# Reshaping a minibinder against a Bacteroidota pyrophosphokinase

Our target is 2-amino-4-hydroxy-6-hydroxymethyldihydropteridine pyrophosphokinase from Bacteroidota.

Target sequence: MQVPKLQTLFLSLGSNLGNREENLNQAIQLIRQNISTNLSISNIYETEPWGNLNQAGFLNLILKIENSSFVPHDILEKIQKIENELGRVRVEKWGERCIDIDIIYYDDLIINDARLVIPHPFVQERKFVLVPLADVAPDWVHPILQKTTLQMLQDCPDNGWIKVYERL

Starting binder: VSERQARVVELRWELFREAQAAKLRLAAEEGTEPSASFPRRLARAMIRHPPRSEADLERAMREVRRSPRRFLERVFR

The two are predicted to dock like this:
């Protein structure tokens, strides 16, 4: 009997426009419908708004999806469709989105092509990724940096504030 | 391969930080406030059109420092 290779996918979800919590919940539902019901969900965190303290901060979470069978470019297409569906409904003609979905890791794959970069190239520098990632995968090793999530969080240069918005 | 790959990754991080600093300076000069979404939009724009070599990244770094408006316009096209 051959055991299938487990493929673990990490997605970062963020929202700073409209009803931020509802946008995240809708995105999670669409991910359940189109990608997988096998989800671990981090707490929701609010982070300091970049460049302008008068703007609403982002709400951020990480989804850990186990046993994914899709190839990485299929995942990219599915998340782009979800973003467009939610963004088109909620953003009239200005082009800004109510939801951002980014691929952080897909197992230990390293992909660097014109449309897809995995691991996400800026993960080690942003608390809005590392803090919720530590909820679901504190010991996951970055395949290029060879550091765990907790090690990267300790070394993170991001001095912005972050706070728990909702415990899940 | 891994040493060259690591060097390119490090230069991308530096460029990302420089572009964010440049946006803040431009906003201050113009009396405007940048969008909180700018770092995420910048990251996506840079992923779609990555500089392919260390030389390309160094050229982009000089551009963001010398002509930040031109750099940002090119990246977001």
């Amino acid at each position: 009997m051959q055991v299938p290779k487990l493929q673990t996918l990490f997605l970062s979800l963020g929202s700073n426009l409209g009803n931020r919590e509802e946008n995240l919940n809708q995105a999670i539902q669409l991910i359940r419908q189109n990608i997988s019901t096998n989800l671990s969900i981090s707490n929701i965190y609010e982070t300091e708004p970049w460049g302008n303290l008068n703007q609403a901060g982002f709400l951020n979470l990480i989804l850990k999806i186990e046993n994914s069978s899709f190839v990485p470019h299929d995942i990219l297409e599915k998340i782009q469709k979800i973003e467009n569906e939610l963004g088109r409904v909620r953003v009239e003609k200005w082009g800004e989105r109510c939801i951002d979905i980014d691929i952080i890791y897909y197992d230990d794959l390293i992909i660097n092509d014109a449309r897809l970069v995995i691991p996400h190239p800026f993960v080690q520098e942003r608390k809005f990724v590392l803090v919720p990632l530590a909820d679901v995968a504190p010991d996951w090793v970055h395949p290029i940096l060879q550091k765990t999530t907790l090690q990267m969080l300790q070394d993170c240069p991001d001095n912005g504030w972050i706070k728990v918005y909702e415990r899940l | 391969v891994s040493e060259r790959q690591a060097r390119v990754v490090e230069l991308r991080w530096e460029l990302f930080r420089e572009a964010q600093a440049a946006k803040l300076r431009l906003a201050a000069e113009e009396g405007t406030e940048p969008s909180a979404s700018f770092p995420r939009r910048l990251a996506r724009a840079m992923i779609r059109h990555p500089p392919r070599s260390e030389a390309d990244l160094e050229r982009a770094m000089r551009e963001v420092r010398r002509s930040p408006r031109r750099f940002l316009e090119r990246v977001f096209r």

Every structure and binding effect here is computed rather than measured.

## The first two helices and their neighbouring loops

In the W13L/F16Y/D56E variant, the binder's predicted hold on the target is far stronger than at the start. On helix 1, Leu13 keeps tryptophan's packing with target Phe122 and Gln124, trading Leu145 and a hydrogen bond to the Pro121 backbone for contact with Glu125. Tyr16 still meets target Phe122, and its hydroxyl offers a plausible benefit, a hydrogen bond to Arg126. Position 56, on helix 3, makes no lasting contact. All three replacements enter our best design so far, the baseline.

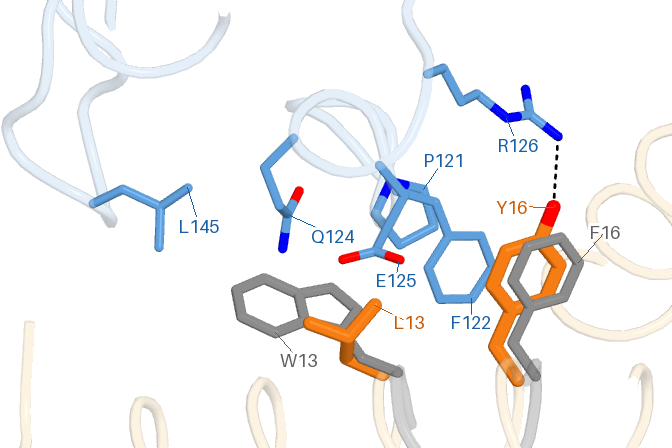
W13L/F16Y near target Phe122, Gln124 and Arg126, with old side chains gray, new ones orange and target residues blue. Here and below, any dashes link polar atoms that lie close in one sampled model; the text follows the consensus of the predictions, so the two can differ.

Against the target, R12P/P34I/R40Y makes for a far worse predicted binder. The pose changes: Pro12 leaves target Phe122 for Trp161, loop residue Ile34 loses target Trp50 and Gly51, and Tyr40 on helix 2 abandons target Phe58, Phe128 and Asn60 for Val164 and Glu166. Proline may distort helix 1.

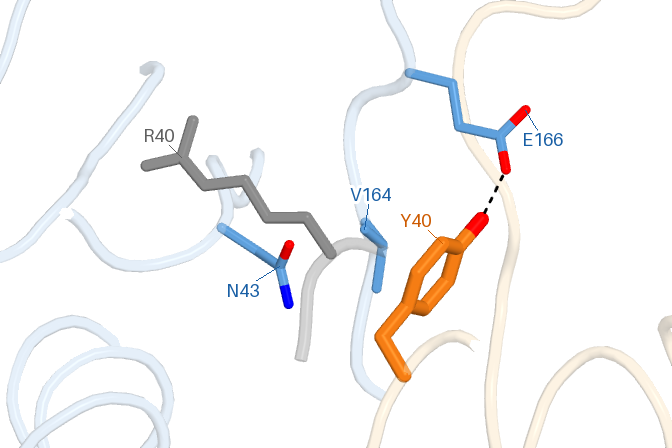
R40Y near target Val164 and Glu166, with the old binder laid onto the new pose.

When Y16L/I47Y/P50R is applied, predicted contact with the target weakens greatly. Leu16 retains target Phe122 but cannot hydrogen-bond to Arg126. Tyr47 on helix 2 loses target His120 while bonding to the Val117 backbone, and loop residue Arg50 bonds to target Asn112. These new hydrogen bonds apparently fail to compensate.

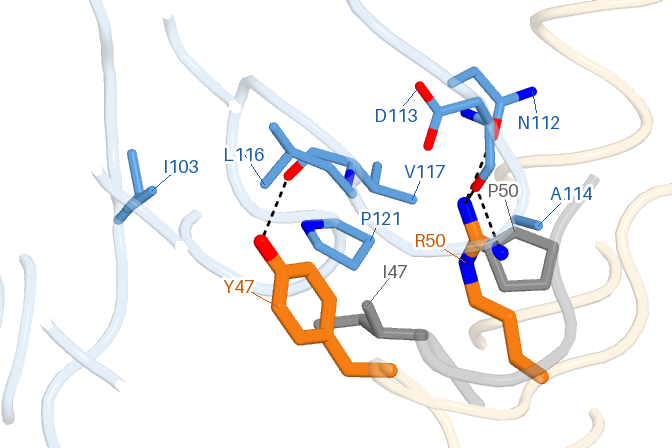
I47Y/P50R near target Asn112, Val117 and Pro121.

Computed binding by V1M/K23A/P39L falls far behind the baseline, with no reliable placement. Previously, Val1 touches target Ile144, while Lys23 and Pro39 meet target Trp50 from separate helices. Disturbing both supports for that ring may be costly.

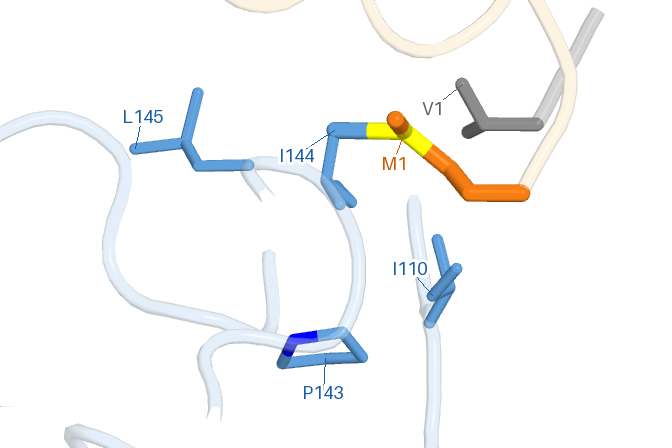
V1M near target Pro143, Ile144 and Leu145.

Predicted binding with A6L/R12Y improves, and we keep both helix 1 replacements. Tyr12 covers target Pro121 as well as the Phe122 that arginine reaches, suggesting that a flat ring suits this nonpolar patch. Leu6 just grazes target Ile144, where alanine has no lasting contact.

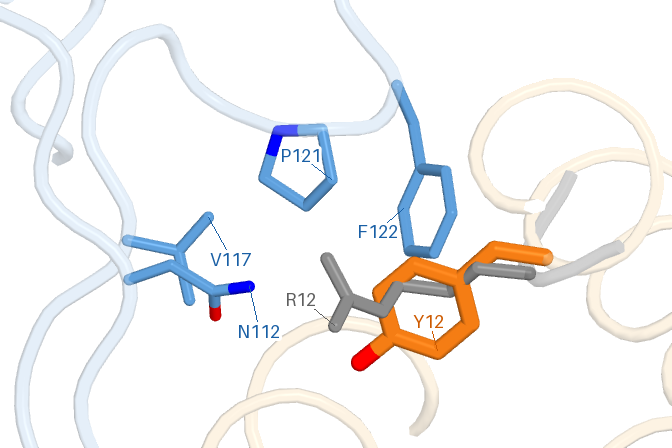
R12Y near target Pro121 and Phe122.

Y16I/I47F in the binder is expected to weaken binding sharply, and no dependable pose emerges. Isoleucine cannot supply tyrosine's bond to target Arg126, and Phe47 may fit poorly against target Val117 and Pro121, where Ile47 rests.

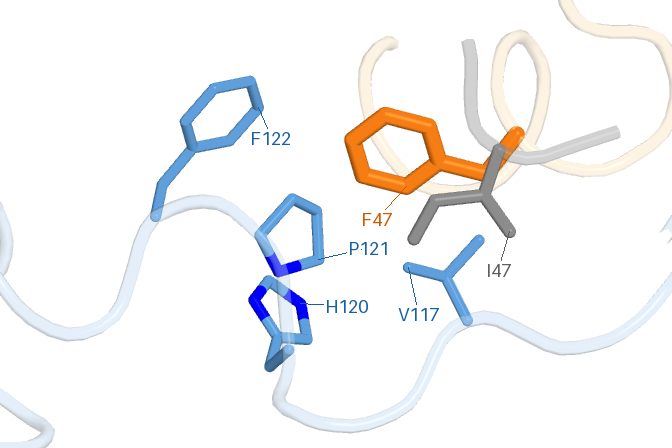
I47F near target Val117, His120 and Pro121.

In the V1M/L24R/V64F variant, the modelled hold is far weaker and the placement uncertain. Arg24 puts a charge where leucine meets target Trp50. But Met1 also alters a contact with target Ile144, and Phe64, outside the interface on helix 3, could disturb the fold.

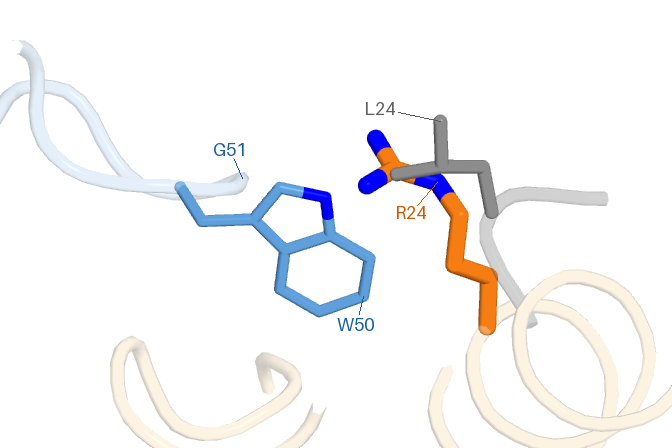
L24R near target Trp50 and Gly51.

Y16F/L24R/I47G makes for a much worse predicted binder, despite new contacts elsewhere. Arg24 still lies against target Trp50, so the likelier costs are Phe16 losing the bond to target Arg126 and Gly47 surrendering the packing with target Val117 and Pro121. Glycine also tends to loosen helices.

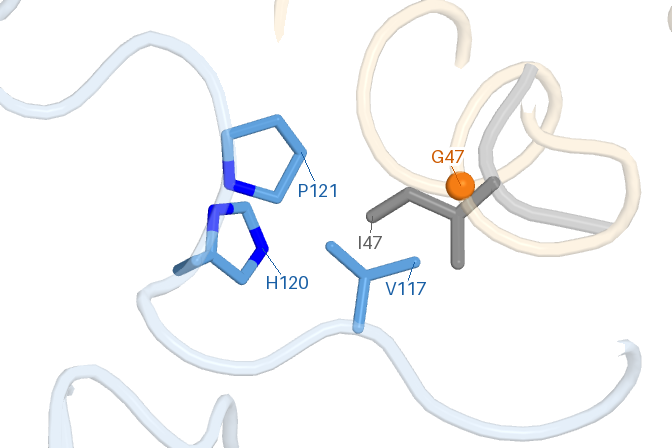
I47G near target Val117, His120 and Pro121.

## Around the interface's charged residues

When Y12D/A36V/R40M is applied, modelled binding weakens greatly, leaving no trustworthy pose. Asp12 removes the ring covering target Pro121 and Phe122, and Val36 adds bulk beside target Pro49. Met40 might pack with target Phe58 and Phe128, but cannot reproduce arginine's hydrogen bond to Asn60. Any of these could contribute.

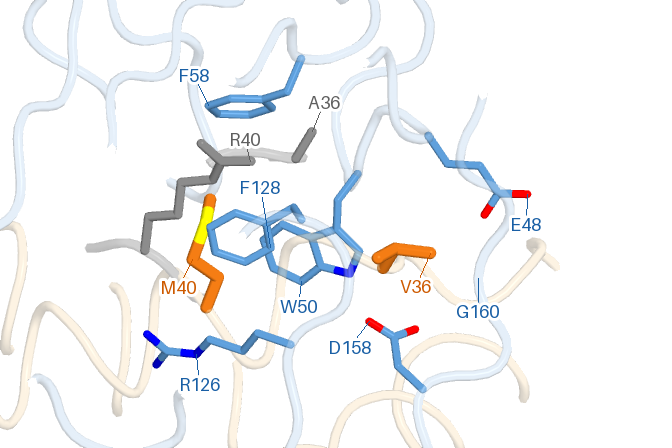
A36V/R40M near target Trp50, Phe58 and Phe128.

Predicted binding by K23A/R44N trails the baseline badly. On helix 2, Arg44 forms salt bridges with target Glu83 and Asp102 and bonds to the Ile101 backbone. Short, neutral Asn44 only brushes target Asp100 and Asp102, while Ala23 loses target Trp50. Binder Arg40 picks up a bridge to target Asp102, apparently too little compensation.

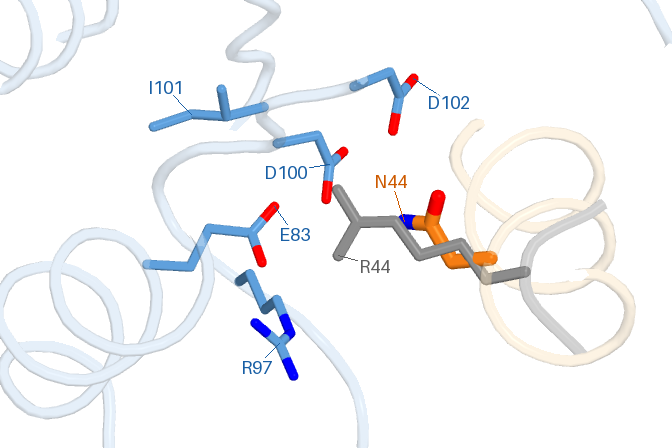
R44N near target Glu83, Asp100 and Asp102.

Computed binding with K23V/R44G worsens greatly. This time Val23 preserves contact with target Trp50, while Gly44 holds nothing steadily. That points toward the lost arginine as the main cost, although neither design changes it alone.

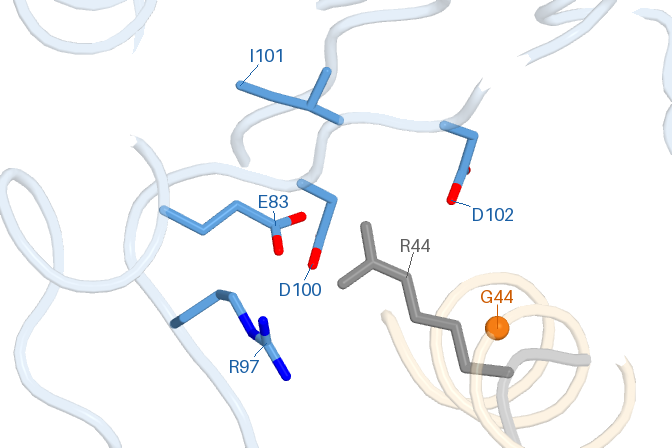
R44G near target Glu83, Ile101 and Asp102.

Y16V/R17H in helix 1 is predicted to weaken binding sharply. Val16 touches target Phe122 without bonding to Arg126, and His17 replaces a salt bridge to target Glu125 with a hydrogen bond. Mostly neutral histidine is probably a poorer partner for that acid.

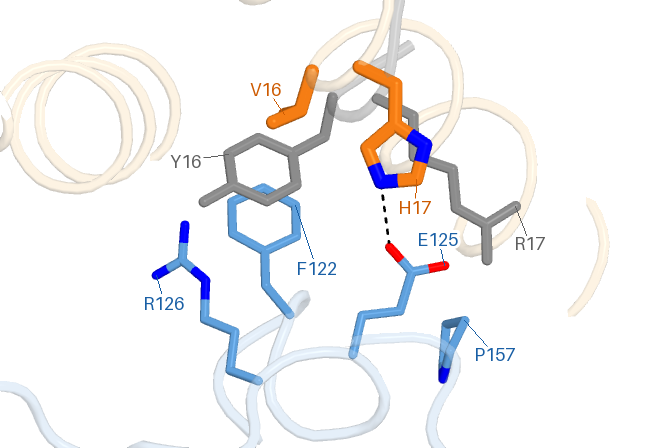
Y16V/R17H near target Phe122, Glu125 and Arg126.

In the A36V/S37K/A43V variant, the predicted hold is far weaker. Lys37 trades serine's hydrogen bond to target Glu96 for an Asp100 salt bridge and a bond to the Arg97 backbone. Val43 extends its packing from target Phe122 to His120 and Pro121. Yet Val36 loses the backbone bond to target Gln55, and binder Tyr16 loses target Arg126. The added bulk may displace established contacts.

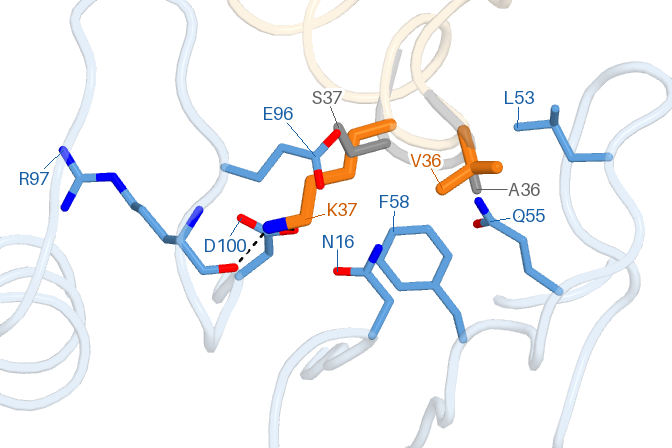
A36V/S37K near target Gln55, Glu96, Arg97 and Asp100.

## Around target Trp50, Phe122 and neighbouring sites

Modelled binding by Y16F/P39M falls far short of the baseline. Phe16 touches target Phe122 and Arg126 but lacks the hydrogen-bonding hydroxyl. Met39 loses proline's contact with target Trp50, and binder Gln20's hydrogen bond and Lys23's packing there also disappear. Proline's rigidity may organize this corner.

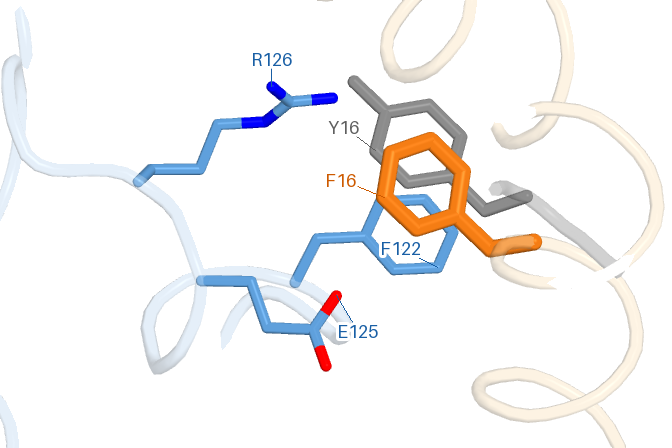
Y16F near target Phe122, Glu125 and Arg126.

L13T/E33H/R44L makes for a far worse predicted binder, whose position is unresolved. Leu44 cannot form salt bridges with target Glu83 and Asp102, a likely penalty. Thr13 offers less nonpolar surface to target Phe122, while His33 replaces a loop residue with no regular partner.

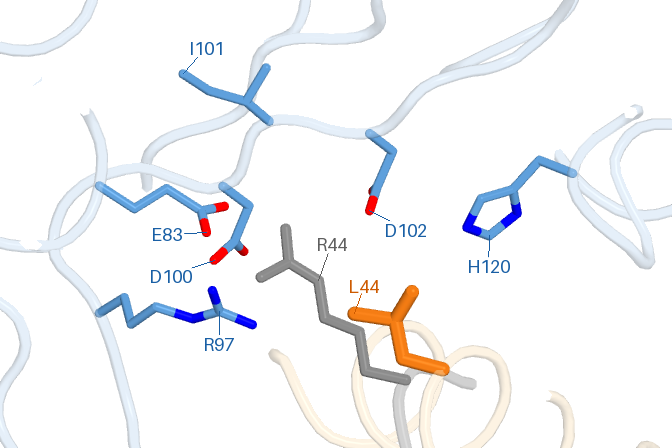
R44L near target Glu83, Asp100 and Asp102.

When F38Y/A43I/I47L is applied, predicted binding weakens greatly. All three helix 2 positions keep their target partners: Trp50 for Tyr38, Phe122 for Ile43, and Val117 and Pro121 for Leu47. Those contacts don't explain the drop, though helix 1 loses some packing with target Gln124, Glu125 and Trp50.

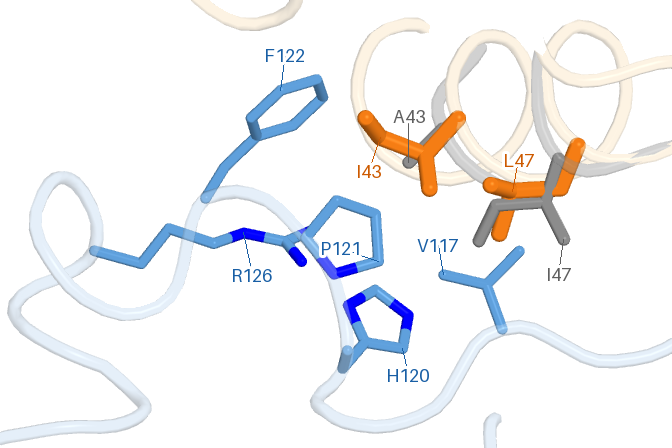
A43I/I47L near target Val117, Pro121 and Phe122.

Computed binding with Y12W/E33Y/R52K improves, and all three replacements join the baseline. The larger Trp12 ring adds target Val117 to Pro121 and Phe122. In the loops, Tyr33 gains packing with target Asn52, while position 52 remains unengaged. Binder Ile47 also gains a backbone hydrogen bond with target Arg115. Either new ring could be helping.

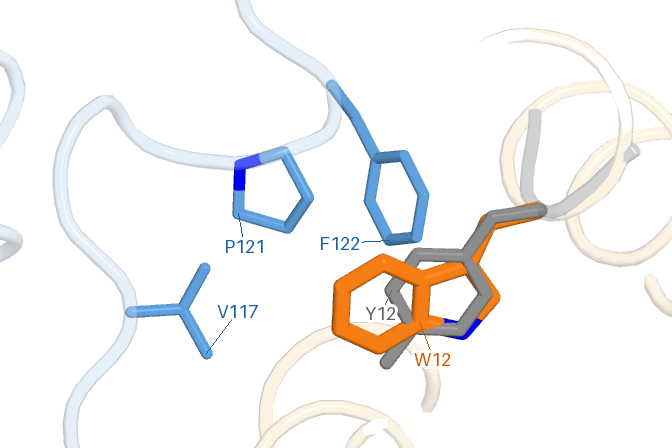
Y12W near target Val117, Pro121 and Phe122.

W12M/S37K in the binder weakens predicted binding. Met12 keeps target Pro121 and Phe122 but loses Val117, and binder Ile47's backbone bond to target Arg115 disappears. Lys37 again exchanges the hydrogen bond to target Glu96 for links to Asp100 and the Arg97 backbone. An added salt bridge, then, guarantees nothing.

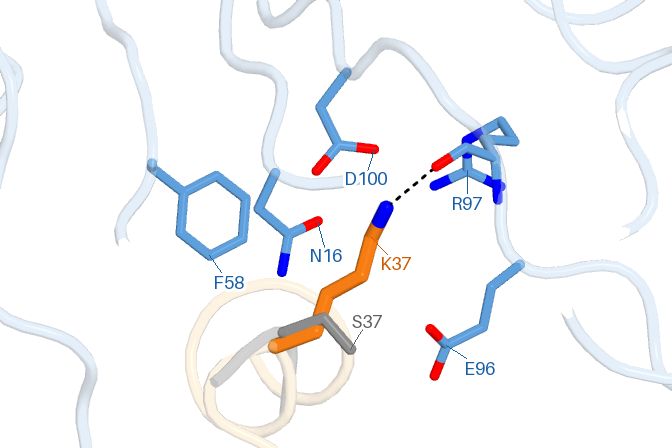
S37K near target Glu96, Arg97 and Asp100.

## The interface as a whole

Our best design carries A6L/R12W/W13L/F16Y/E33Y/R52K/D56E and is predicted to bind far better than the start, with a confidently modelled interface.

Final sequence: VSERQLRVVELWLELYREAQAAKLRLAAEEGTYPSASFPRRLARAMIRHPPKSEAELERAMREVRRSPRRFLERVFR

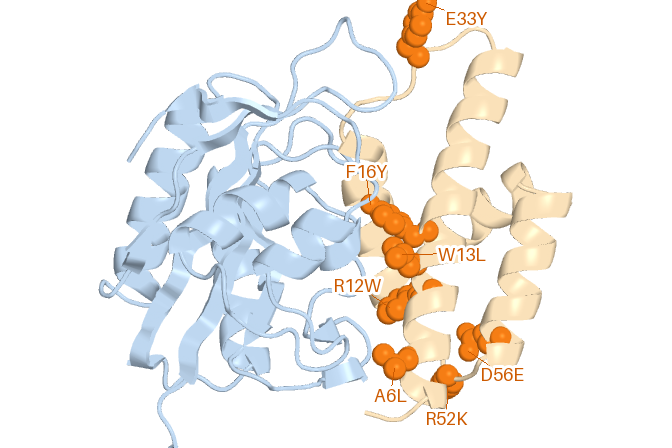
The final complex, with the target pale blue, the binder pale orange and side chains that differ from the start as orange spheres.

So what does this target want? Because the replacements come in groups, each preference is an inference. On binder helix 1, the predictions favor a broad aromatic ring at 12 over target Val117, Pro121 and Phe122, with leucine beside it at 13. They favor Tyr16 for packing and hydrogen bonding together, and Arg17 opposite target Glu125.

Around target Trp50, they favor keeping binder Gln20, Lys23, Leu24, Pro34, Phe38 and Pro39, with Tyr33 reaching target Asn52. On helix 2, they favor Arg40 against target Phe58, Phe128 and Asn60, Arg44 against target Glu83 and Asp102, and branched, nonpolar Ile47 against target Val117 and Pro121.

The predictions disfavor designs that remove the hydroxyl at binder position 16, neutralize 44, replace Ile47, or enlarge the small residues at 36, 37 and 43, even when new contacts appear in return.